Researcher: The target is Cx9C motif-containing protein 4, mitochondrial, from Exobasidiomycetes, and the binder is a nanobody. Each chain is numbered sequentially from its first residue.

Target sequence: MPSDNLDGDSPCHPHACAIQSCMQKTWDQDKCQALIDDLHRCCARFYIKKPGAATESCPLESVVRKRLKGMNEDGLLKDMEKNAK

Starting nanobody, the first parent sequence: QVQLQESGGGLVQAGGSLRLSCAASGRTDSINIMGWFRQAPGKEREFVATVDWSRGSIVYADFVKGRFTLSRDNAKNMVYLQMNSLKPEDTAVYYCGAITLIFTGQPLEILFYWGQGTQVTVSS

This is the structural model for those sequences.
């Protein structure tokens, strides 16, 4: 499982790398969906820890919230809501 | 929006060599993976060789390892496929392919691009 690196120079970068490696081998997004979901979970943890921050490996916080709803990650969503506003 | 243009195909005798080229244009700074596939008549498009642009790691299909070499020119946004020891079974249309992965600012975007193909014919 890729490292989150939340306190490092490139938060969630190992998750992005895992997706790239999977895409290189499969050329099939569906086969890489679990890794894509893991990236979004990492990005949620990043935004919980560092509200208002950004990293090259993550979509905007609002996009991550939408994706988490589709993934039934109510716990992470609730934690993100605590840091909003 | 990435455009891919292949060149270098042709007719060659078995045992011969060809060098395929693929030029990328457009939003080339977003390309993450680039490489070659092929499709023979009545068959599905199959993987030949690809490179991860950021790491430089190259993956070859089992059937071509040792005979084909993928290389790239980052400054020109080019990938090449040097094809040696060609066999009649290598006869196919060869396609350049690219994947863009965009993580920042927008929903994760994974897009596939293909060239028009270049014919390779290996005669016995």
């Amino acid at each position: 499982m890729p490292s989150d690196n939340l306190d490092g120079d490139s938060p969630c970068h190992p998750h992005a790398c895992a997706i790239q490696s999977c895409m290189q081998k499969t050329w099939d997004q569906d086969k890489c969906q679990a890794l894509i979901d893991d990236l979004h979970r990492c990005c949620a943890r990043f935004y919980i820890k560092k509200p208002g921050a950004a990293t090259e490996s993550c979509p905007l916080e609002s996009v991550v919230r939408k994706r988490l709803k589709g993934m039934n990650e109510d716990g992470l969503l609730k934690d993100m809501e605590k840091n909003a506003k | 929006q990435v455009q891919l243009q292949e060149s270098g195909g042709g007719l060659v005798q078995a045992g011969g060599s060809l060098r395929l080229s693929c030029a990328a244009s457009g939003r080339t700074d977003s390309i993450n993976i680039m490489g070659w596939f092929r499709q023979a008549p009545g068959k599905e498009r199959e993987f030949v060789a690809t490179v991860d642009w950021s790491r430089g790691s190259i993956v070859y299909a089992d059937f071509v390892k040792g005979r084909f070499t993928l290389s790239r020119d980052n400054a020109k946004n080019m990938v090449y496929l040097q094809m040696n020891s060609l066999k009649p079974e290598d006869t196919a249309v060869y396609y350049c392919g690219a994947i863009t992965l965009i993580f920042t600012g927008q929903p994760l975007e994974i897009l596939f691009y293909w060239g028009q193909g270049t014919q390779v014919t290996v005669s016995s």

The structures are computed, and so is every verdict on binding, which rests on how the predicted interfaces score rather than on any measurement. The first trial makes two substitutions in CDR3, Ile99 to Leu and Phe103 to Ser. What do the old residues touch?

Modeller: In the parent sequence, Ile99 rests against the target's Met23 and Trp27, while Phe103 reaches the target's Ala16, Leu39 and Ser57. With both substitutions in place, the nanobody is much less likely to bind, by the model, so the parent sequence stays as it is. Neither Leu99 nor Ser103 is placed with confidence against the target. A likely reason is that serine is too small and polar to replace a large aromatic ring among greasy residues, but the pair is not separated, so Leu99 may share the blame.

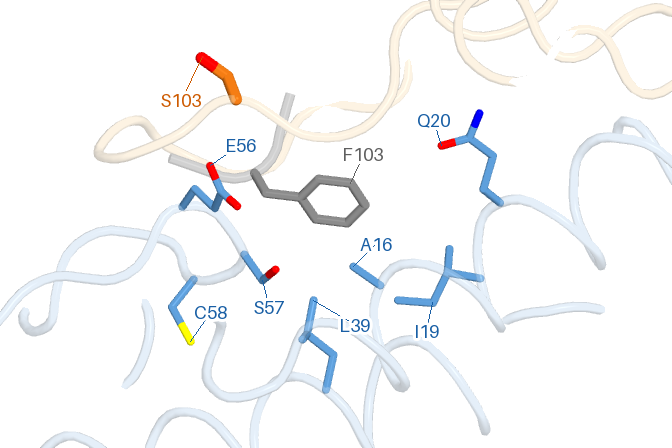
Close-up of Phe103 to Ser, with the old side chain in gray, the new one in orange and target residues, including Ala16, Leu39 and Ser57, in blue. These views use one predicted model apiece and draw its polar contacts as dashes; the text counts only contacts that most of the models share.

Researcher: The second trial joins a CDR1 substitution, Asn32 to Ser, with one in CDR3, Pro107 to Glu. Asn32 hydrogen-bonds to the target's Gln20, and Pro107 lies against the target's Val63. What happens?

Modeller: The pair is predicted to strengthen binding, and both substitutions are carried into the parent sequence. Ser32 now has only a faint contact with Gln20, and Glu107 still lies against Val63. Elsewhere, the binder's Gly105 gains a backbone-to-backbone hydrogen bond with the target's Leu60, while Ile110 loses its contact with Met23. The acidic side chain may suit this part of the target because Lys66 and Arg67, both basic, share the helix with Val63. Still, the trial cannot say how much either substitution contributes.

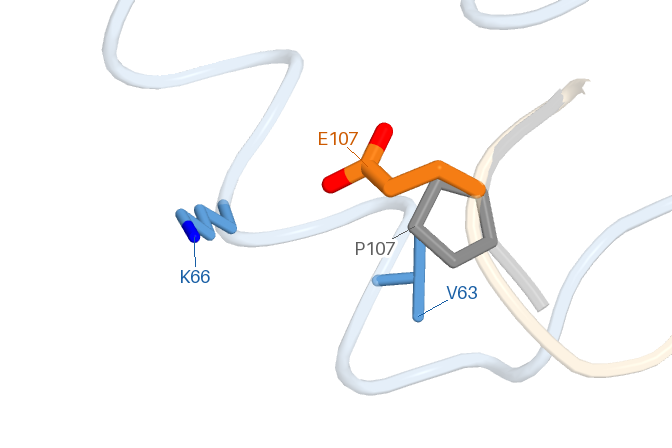
Close-up of Pro107 to Glu, with the target's Val63 and Lys66.

Researcher: Next comes Val51 to Thr, in CDR2. Is that residue part of the interface?

Modeller: Only marginally: Val51 makes a slight contact with the target's Gln24. The substitution leaves predicted binding about where it was, and the parent sequence keeps Val51. Thr51 has the same slight contact, although the binder's Phe103 now also reaches the target's Ile19. Valine and threonine are similar in size, so a small effect at the edge of the interface is unsurprising.

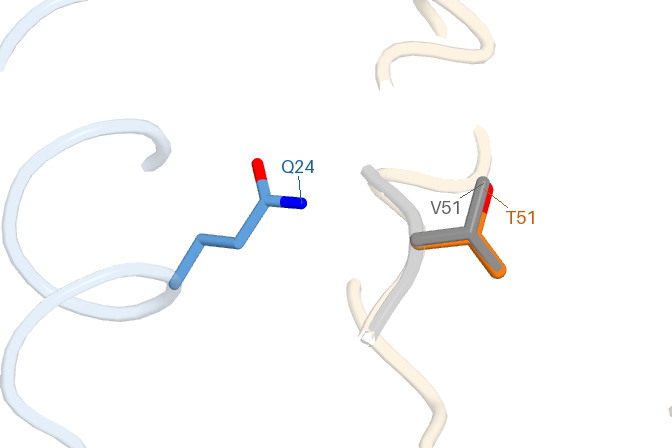
Close-up of Val51 to Thr, beside the target's Gln24.

Researcher: The fourth trial returns to CDR3 with Gly97 to Pro and Ile99 to Tyr. Gly97 just grazes the target's Trp27, and Ile99 sits against Met23 and Trp27. How does the pair fare?

Modeller: It underperforms the parent sequence in silico by a wide margin, and neither substitution is kept. The model has no dependable placement for Pro97 or Tyr99. Proline is rigid where glycine is flexible, and tyrosine is much bulkier than isoleucine, so either could disturb the loop. Which one does the damage is not resolved here.

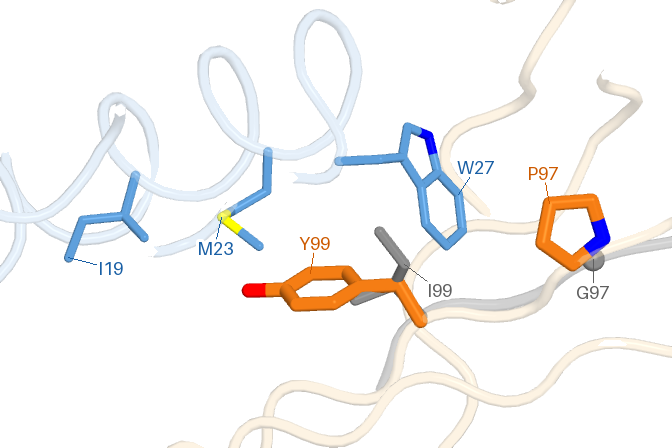
Close-up of Ile99 to Tyr and Gly97 to Pro, with the target's Ile19, Met23 and Trp27.

Researcher: And Glu107 to Pro together with Phe112 to Asn? The first restores the proline of the starting sequence, and the second removes an aromatic ring from CDR3.

Modeller: Glu107 lies against the target's Val63, and Phe112 covers Met23 and Trp27. The double substitution is predicted to weaken binding, so the parent sequence retains Glu107 and Phe112. Pro107 keeps the Val63 contact. Asn112 gives up the broad contacts of the ring for a hydrogen bond to the backbone of Trp27, and the binder's Ile110 recovers its contact with Met23. Losing a negative charge near basic residues and losing an aromatic surface are both plausible costs, but the trial does not divide them.

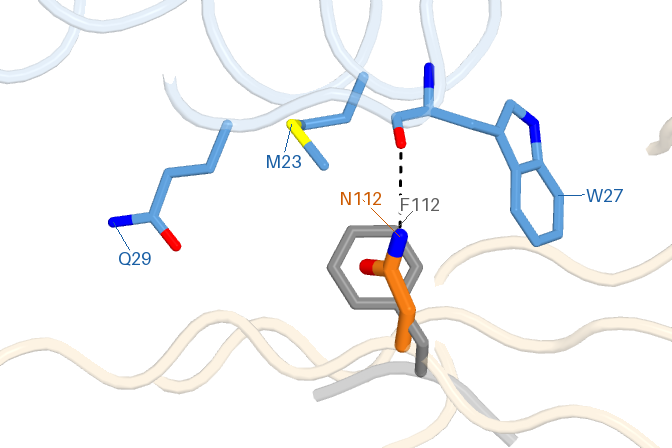
Close-up of Phe112 to Asn, with the target's Met23, Trp27 and Gln29.

Researcher: Now a single substitution in CDR3, Leu108 to Val. What is Leu108 doing beforehand?

Modeller: It rests against the target's Ile36. The valine version outperforms the parent sequence in silico and becomes the new parent. Val108 contacts the target's His40 and Pro59 instead, while Phe103 gains Ile19 and Ile110 gains Met23. Perhaps the shorter side chain, still greasy, lets the loop settle more closely; the added contacts agree with that but do not prove it.

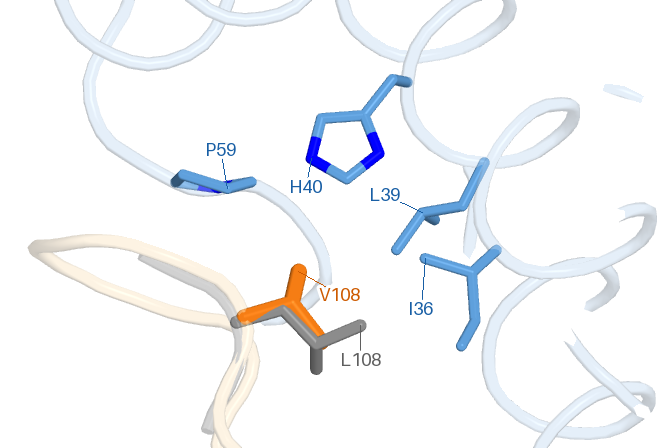
Close-up of Leu108 to Val, with the target's Ile36, Leu39, His40 and Pro59.

Researcher: The seventh trial changes two CDR3 aromatics, Phe103 to Glu and Phe112 to Ile. Phe103 now touches the target's Ala16, Ile19, Leu39 and Ser57, and Phe112 touches Met23 and Trp27. Does the nanobody tolerate this?

Modeller: By the model, it becomes far less likely to bind, and the parent sequence keeps both phenylalanines. Glu103 holds on to Ser57 alone, and Ile112 to Trp27 alone. Val108 loses Pro59 as well. Glu107 does gain a salt bridge with the target's Lys66, yet that does not rescue the design. The likeliest explanation is a charge placed among the greasy residues Ala16, Ile19 and Leu39, though Ile112 could add to the loss.

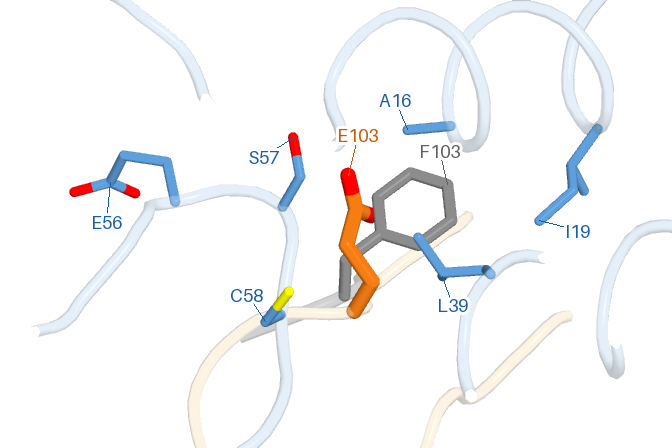
Close-up of Phe103 to Glu, with target residues including Ala16, Ile19, Leu39 and Ser57.

Researcher: What about Leu101 to Ile, also in CDR3?

Modeller: Leu101 leans on the target's Gln20. Predicted binding is essentially unchanged, so Leu101 stays in the parent sequence. Ile101 keeps Gln20 and adds Met23. The two side chains are equally greasy and nearly the same size, which fits so small an effect.

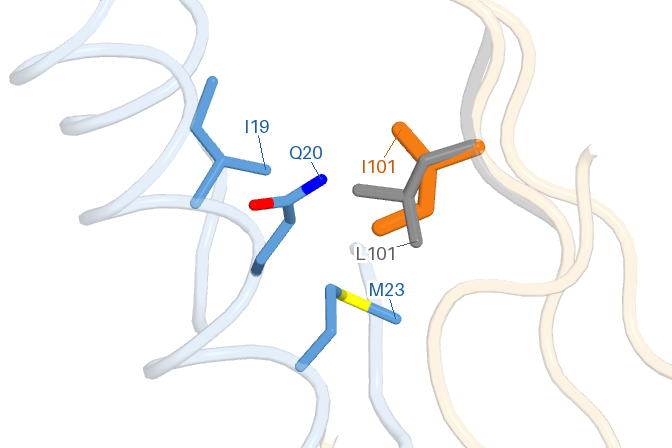
Close-up of Leu101 to Ile, with the target's Ile19, Gln20 and Met23.

Researcher: Position 112 comes up again, this time alone: Phe112 to Lys. The ring still covers the target's Met23 and Trp27.

Modeller: This version neither outperforms nor underperforms the parent sequence in silico to any real degree, and Phe112 is retained. Lys112 stays against Trp27 and hydrogen-bonds to its backbone, but it no longer touches Met23. The long side chain may make up for the lost ring by combining contact with a polar bond. So an aromatic is not strictly required here, at least in the model.

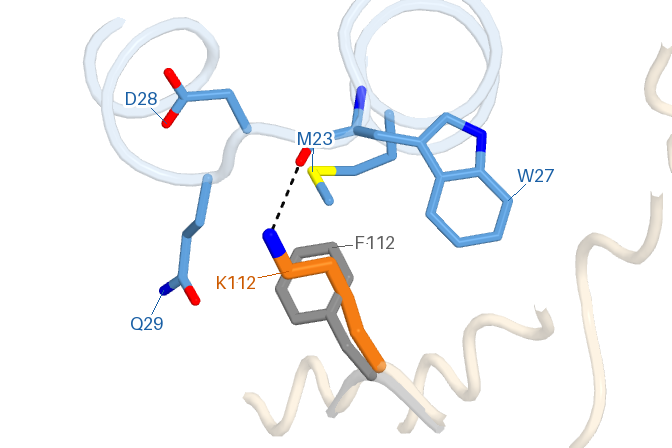
Close-up of Phe112 to Lys, with the target's Met23, Trp27, Asp28 and Gln29.

Researcher: The tenth trial is Thr104 to Gly, which strips a CDR3 residue of its side chain. What does that side chain hold?

Modeller: Thr104 lies against the target's Glu56. Without it, the prediction is about the same, and the parent sequence keeps threonine. Gly104 forms a backbone-to-backbone hydrogen bond with Glu56, which may offset the lost side-chain contact.

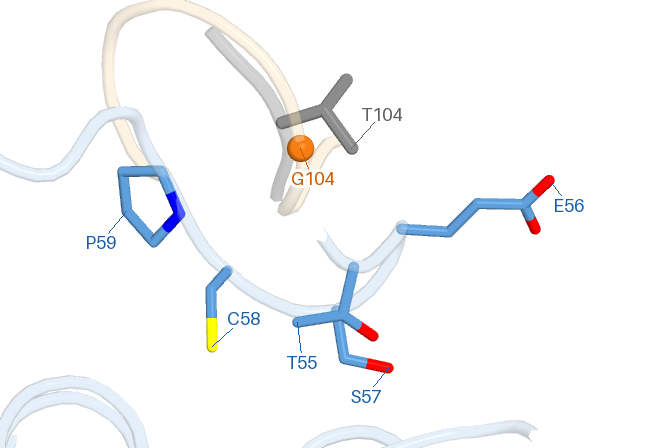
Close-up of Thr104 to Gly, with target residues including Thr55, Glu56 and Ser57.

Researcher: Then Arg55 to Asp, in CDR2, which reverses a charge.

Modeller: Arg55 has only fleeting contact with the target's Cys17 and Ser21. The reversal makes no clear difference to predicted binding, and Arg55 remains. Asp55 has no steady contact with the target, while the binder's Val59 picks up Gln24. A side chain so loosely engaged probably has little to lose, whatever its charge.

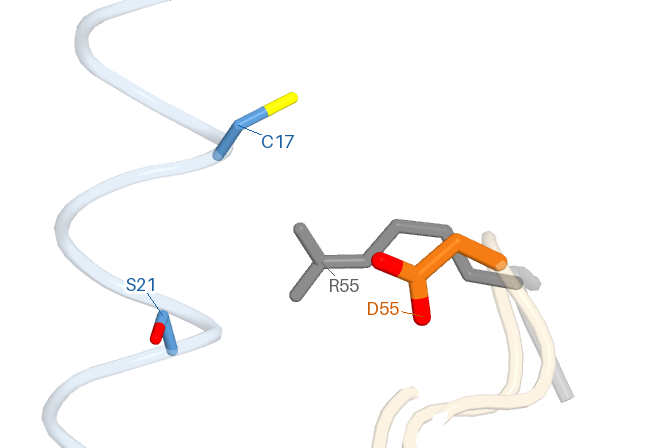
Close-up of Arg55 to Asp, with the target's Cys17 and Ser21.

Researcher: Back in CDR1, trial twelve makes Ser32 to Leu. Serine at this position now sits against the target's Gln20. Does a larger, greasier residue do better or worse?

Modeller: Worse: the substitution is predicted to weaken binding, and Ser32 is kept. Leu32 still touches Gln20, so the listed contacts do not explain the drop. One possibility is that a greasy side chain is a poor match for a polar glutamine.

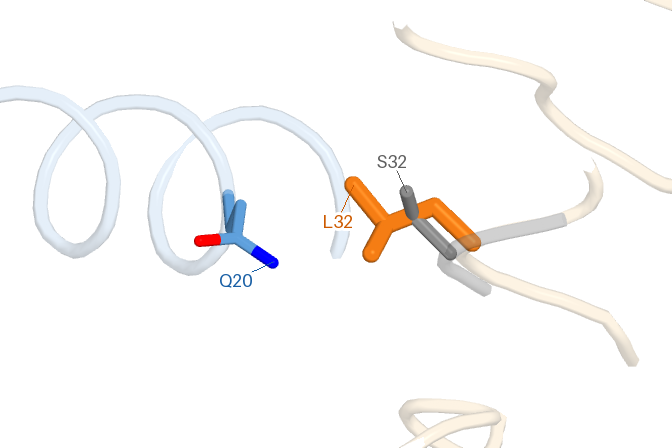
Close-up of Ser32 to Leu, beside the target's Gln20.

Researcher: Gly97 to Ser is next, on its own. The glycine has slight contact with the target's Trp27.

Modeller: The model rates the two versions about equally, and Gly97 stays in the parent sequence. Ser97 gains both a hydrogen bond to Trp27 and closer contact with it. Why these bring no predicted benefit is not evident from the contacts. At least a small polar side chain is tolerated here.

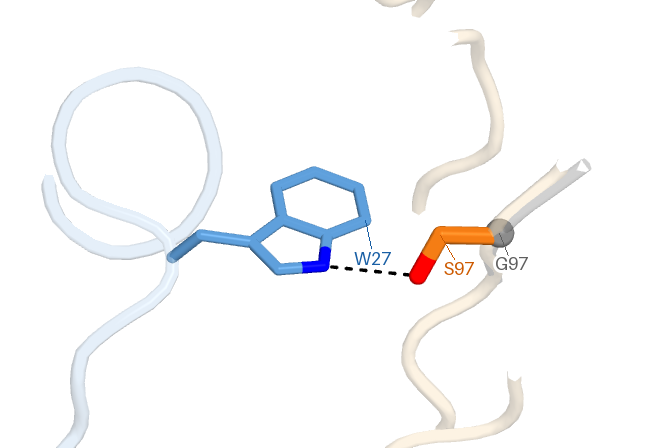
Close-up of Gly97 to Ser, beside the target's Trp27.

Researcher: Trial fourteen pairs Leu101 to Pro with Thr104 to Gly. Leu101 rests on the target's Gln20 and Thr104 on Glu56. What is the result?

Modeller: The double substitution is less likely to bind, by the model, and the parent sequence is unchanged. Pro101 almost loses Gln20, though Phe103 now reaches that residue. Gly104 again makes its backbone-to-backbone bond with Glu56. Because Thr104 to Gly alone has about no effect, suspicion falls on Pro101, whose rigidity may suit the loop poorly.

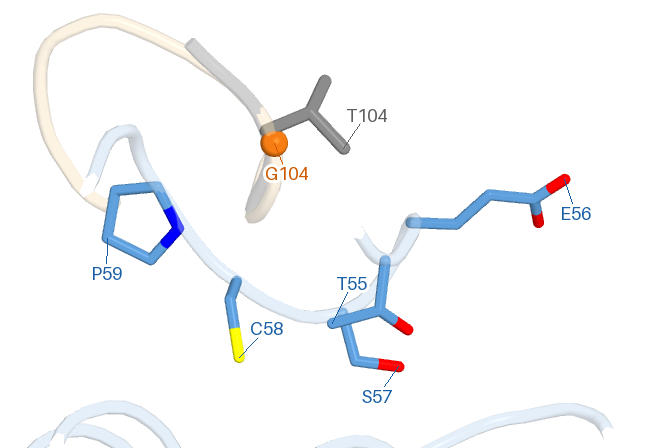
Close-up of Thr104 to Gly, with target residues including Thr55, Glu56 and Ser57.

Researcher: In CDR2, consider Ser54 to Asp. Is Ser54 in contact with anything?

Modeller: Just lightly, with the target's Gln20. Aspartate at this position is predicted to strengthen binding, and it joins the parent sequence. Asp54 forms a hydrogen bond to Gln20, and Val59 gains contact with Gln24. The longer, charged side chain probably turns a loose contact into a polar bond that glutamine can readily share.

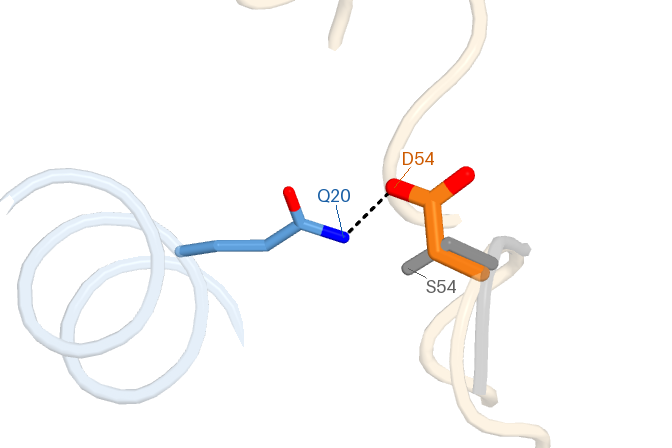
Close-up of Ser54 to Asp, beside the target's Gln20.

Researcher: With Asp54 now present, Thr104 to Gly is tried alone once more. Thr104 still touches the target's Glu56.

Modeller: The change in the parent sequence does not alter the answer: predicted binding stays about level, and Thr104 is kept. Gly104 once more exchanges the side-chain contact for a backbone-to-backbone hydrogen bond with Glu56, a trade that seems roughly even.

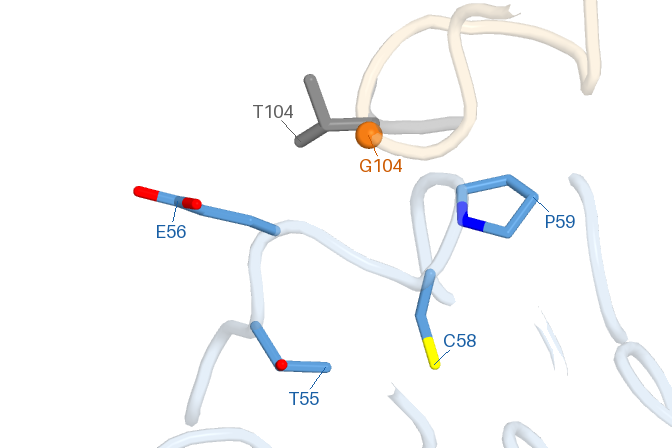
Close-up of Thr104 to Gly in the parent sequence carrying Asp54, with target residues including Thr55, Glu56 and Pro59.

Researcher: Trial seventeen enlarges one CDR3 residue and adds a hydroxyl to another: Leu101 to Trp and Phe103 to Tyr. Leu101 touches the target's Gln20, and Phe103 touches Ala16, Ile19, Leu39 and Ser57.

Modeller: Together they make the nanobody far less likely to bind, by the model, and neither is kept. Trp101 reaches Ile19 and Gln20, but Tyr103 retains only Leu39. Contacts by Ser32 and Asp54 with Gln20 vanish, as does Gly105's bond with Leu60. The bulk of tryptophan or the polar hydroxyl of tyrosine could be responsible; the trial does not tell them apart.

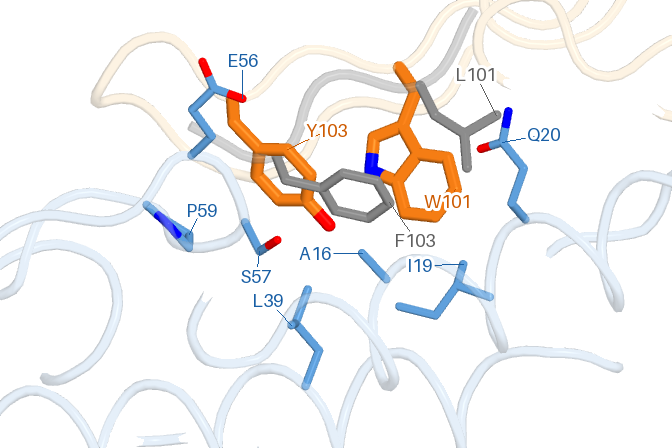
Close-up of Phe103 to Tyr and Leu101 to Trp, with target residues including Ala16, Ile19, Gln20 and Leu39.

Researcher: Which sequence is the overall best, and how does it compare with the start?

Modeller: It is the parent sequence established by Ser54 to Asp. It differs from the start by Asn32 to Ser, Ser54 to Asp, Pro107 to Glu and Leu108 to Val, and is much more likely to bind than the starting nanobody, by the model.

Overall best nanobody: QVQLQESGGGLVQAGGSLRLSCAASGRTDSISIMGWFRQAPGKEREFVATVDWDRGSIVYADFVKGRFTLSRDNAKNMVYLQMNSLKPEDTAVYYCGAITLIFTGQEVEILFYWGQGTQVTVSS

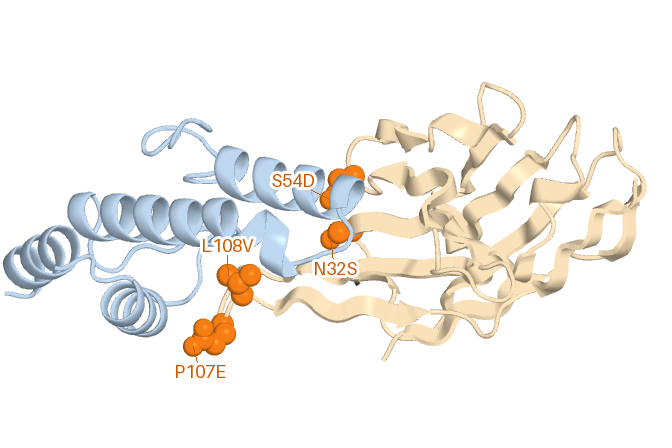
The whole final complex, with the target in pale blue, the binder in pale orange and the side chains that differ from the start as orange spheres.

Researcher: What, then, does this target want from a binder?

Modeller: The predictions favor a greasy CDR3 flanked by polar contacts. Phe103 looks central, lying among the target's Ala16, Ile19, Leu39 and Ser57. Serine, glutamate and tyrosine there all accompany large predicted losses, though always beside a second substitution, so keeping phenylalanine is well supported rather than proven. Ile99, against Met23 and Trp27, also seems best left alone, with the same caution.

At 108, a compact greasy residue is favored, since valine alone improves on leucine. Position 101 accepts leucine or isoleucine, while proline looks unfavorable and tryptophan is suspect. Position 112 has more freedom: phenylalanine and lysine are predicted to do about equally well, each keeping contact with Trp27.

Around the target's Gln20, polar side chains are preferred. Asp54 helps on its own, and Ser32 is favored over leucine, although serine's advantage over the original asparagine is untested in isolation. At 107, an acidic residue makes sense near Lys66 and Arg67, and the final model shows Glu107 in a salt bridge with Arg67. Its separate contribution, however, remains unknown.

Positions 51, 55 and 104 offer little predicted return from the substitutions tried, as does serine at 97. What to avoid, then, is charge or extra polarity at 103, a greasy residue at 32 and, more tentatively, proline at 97 or 101.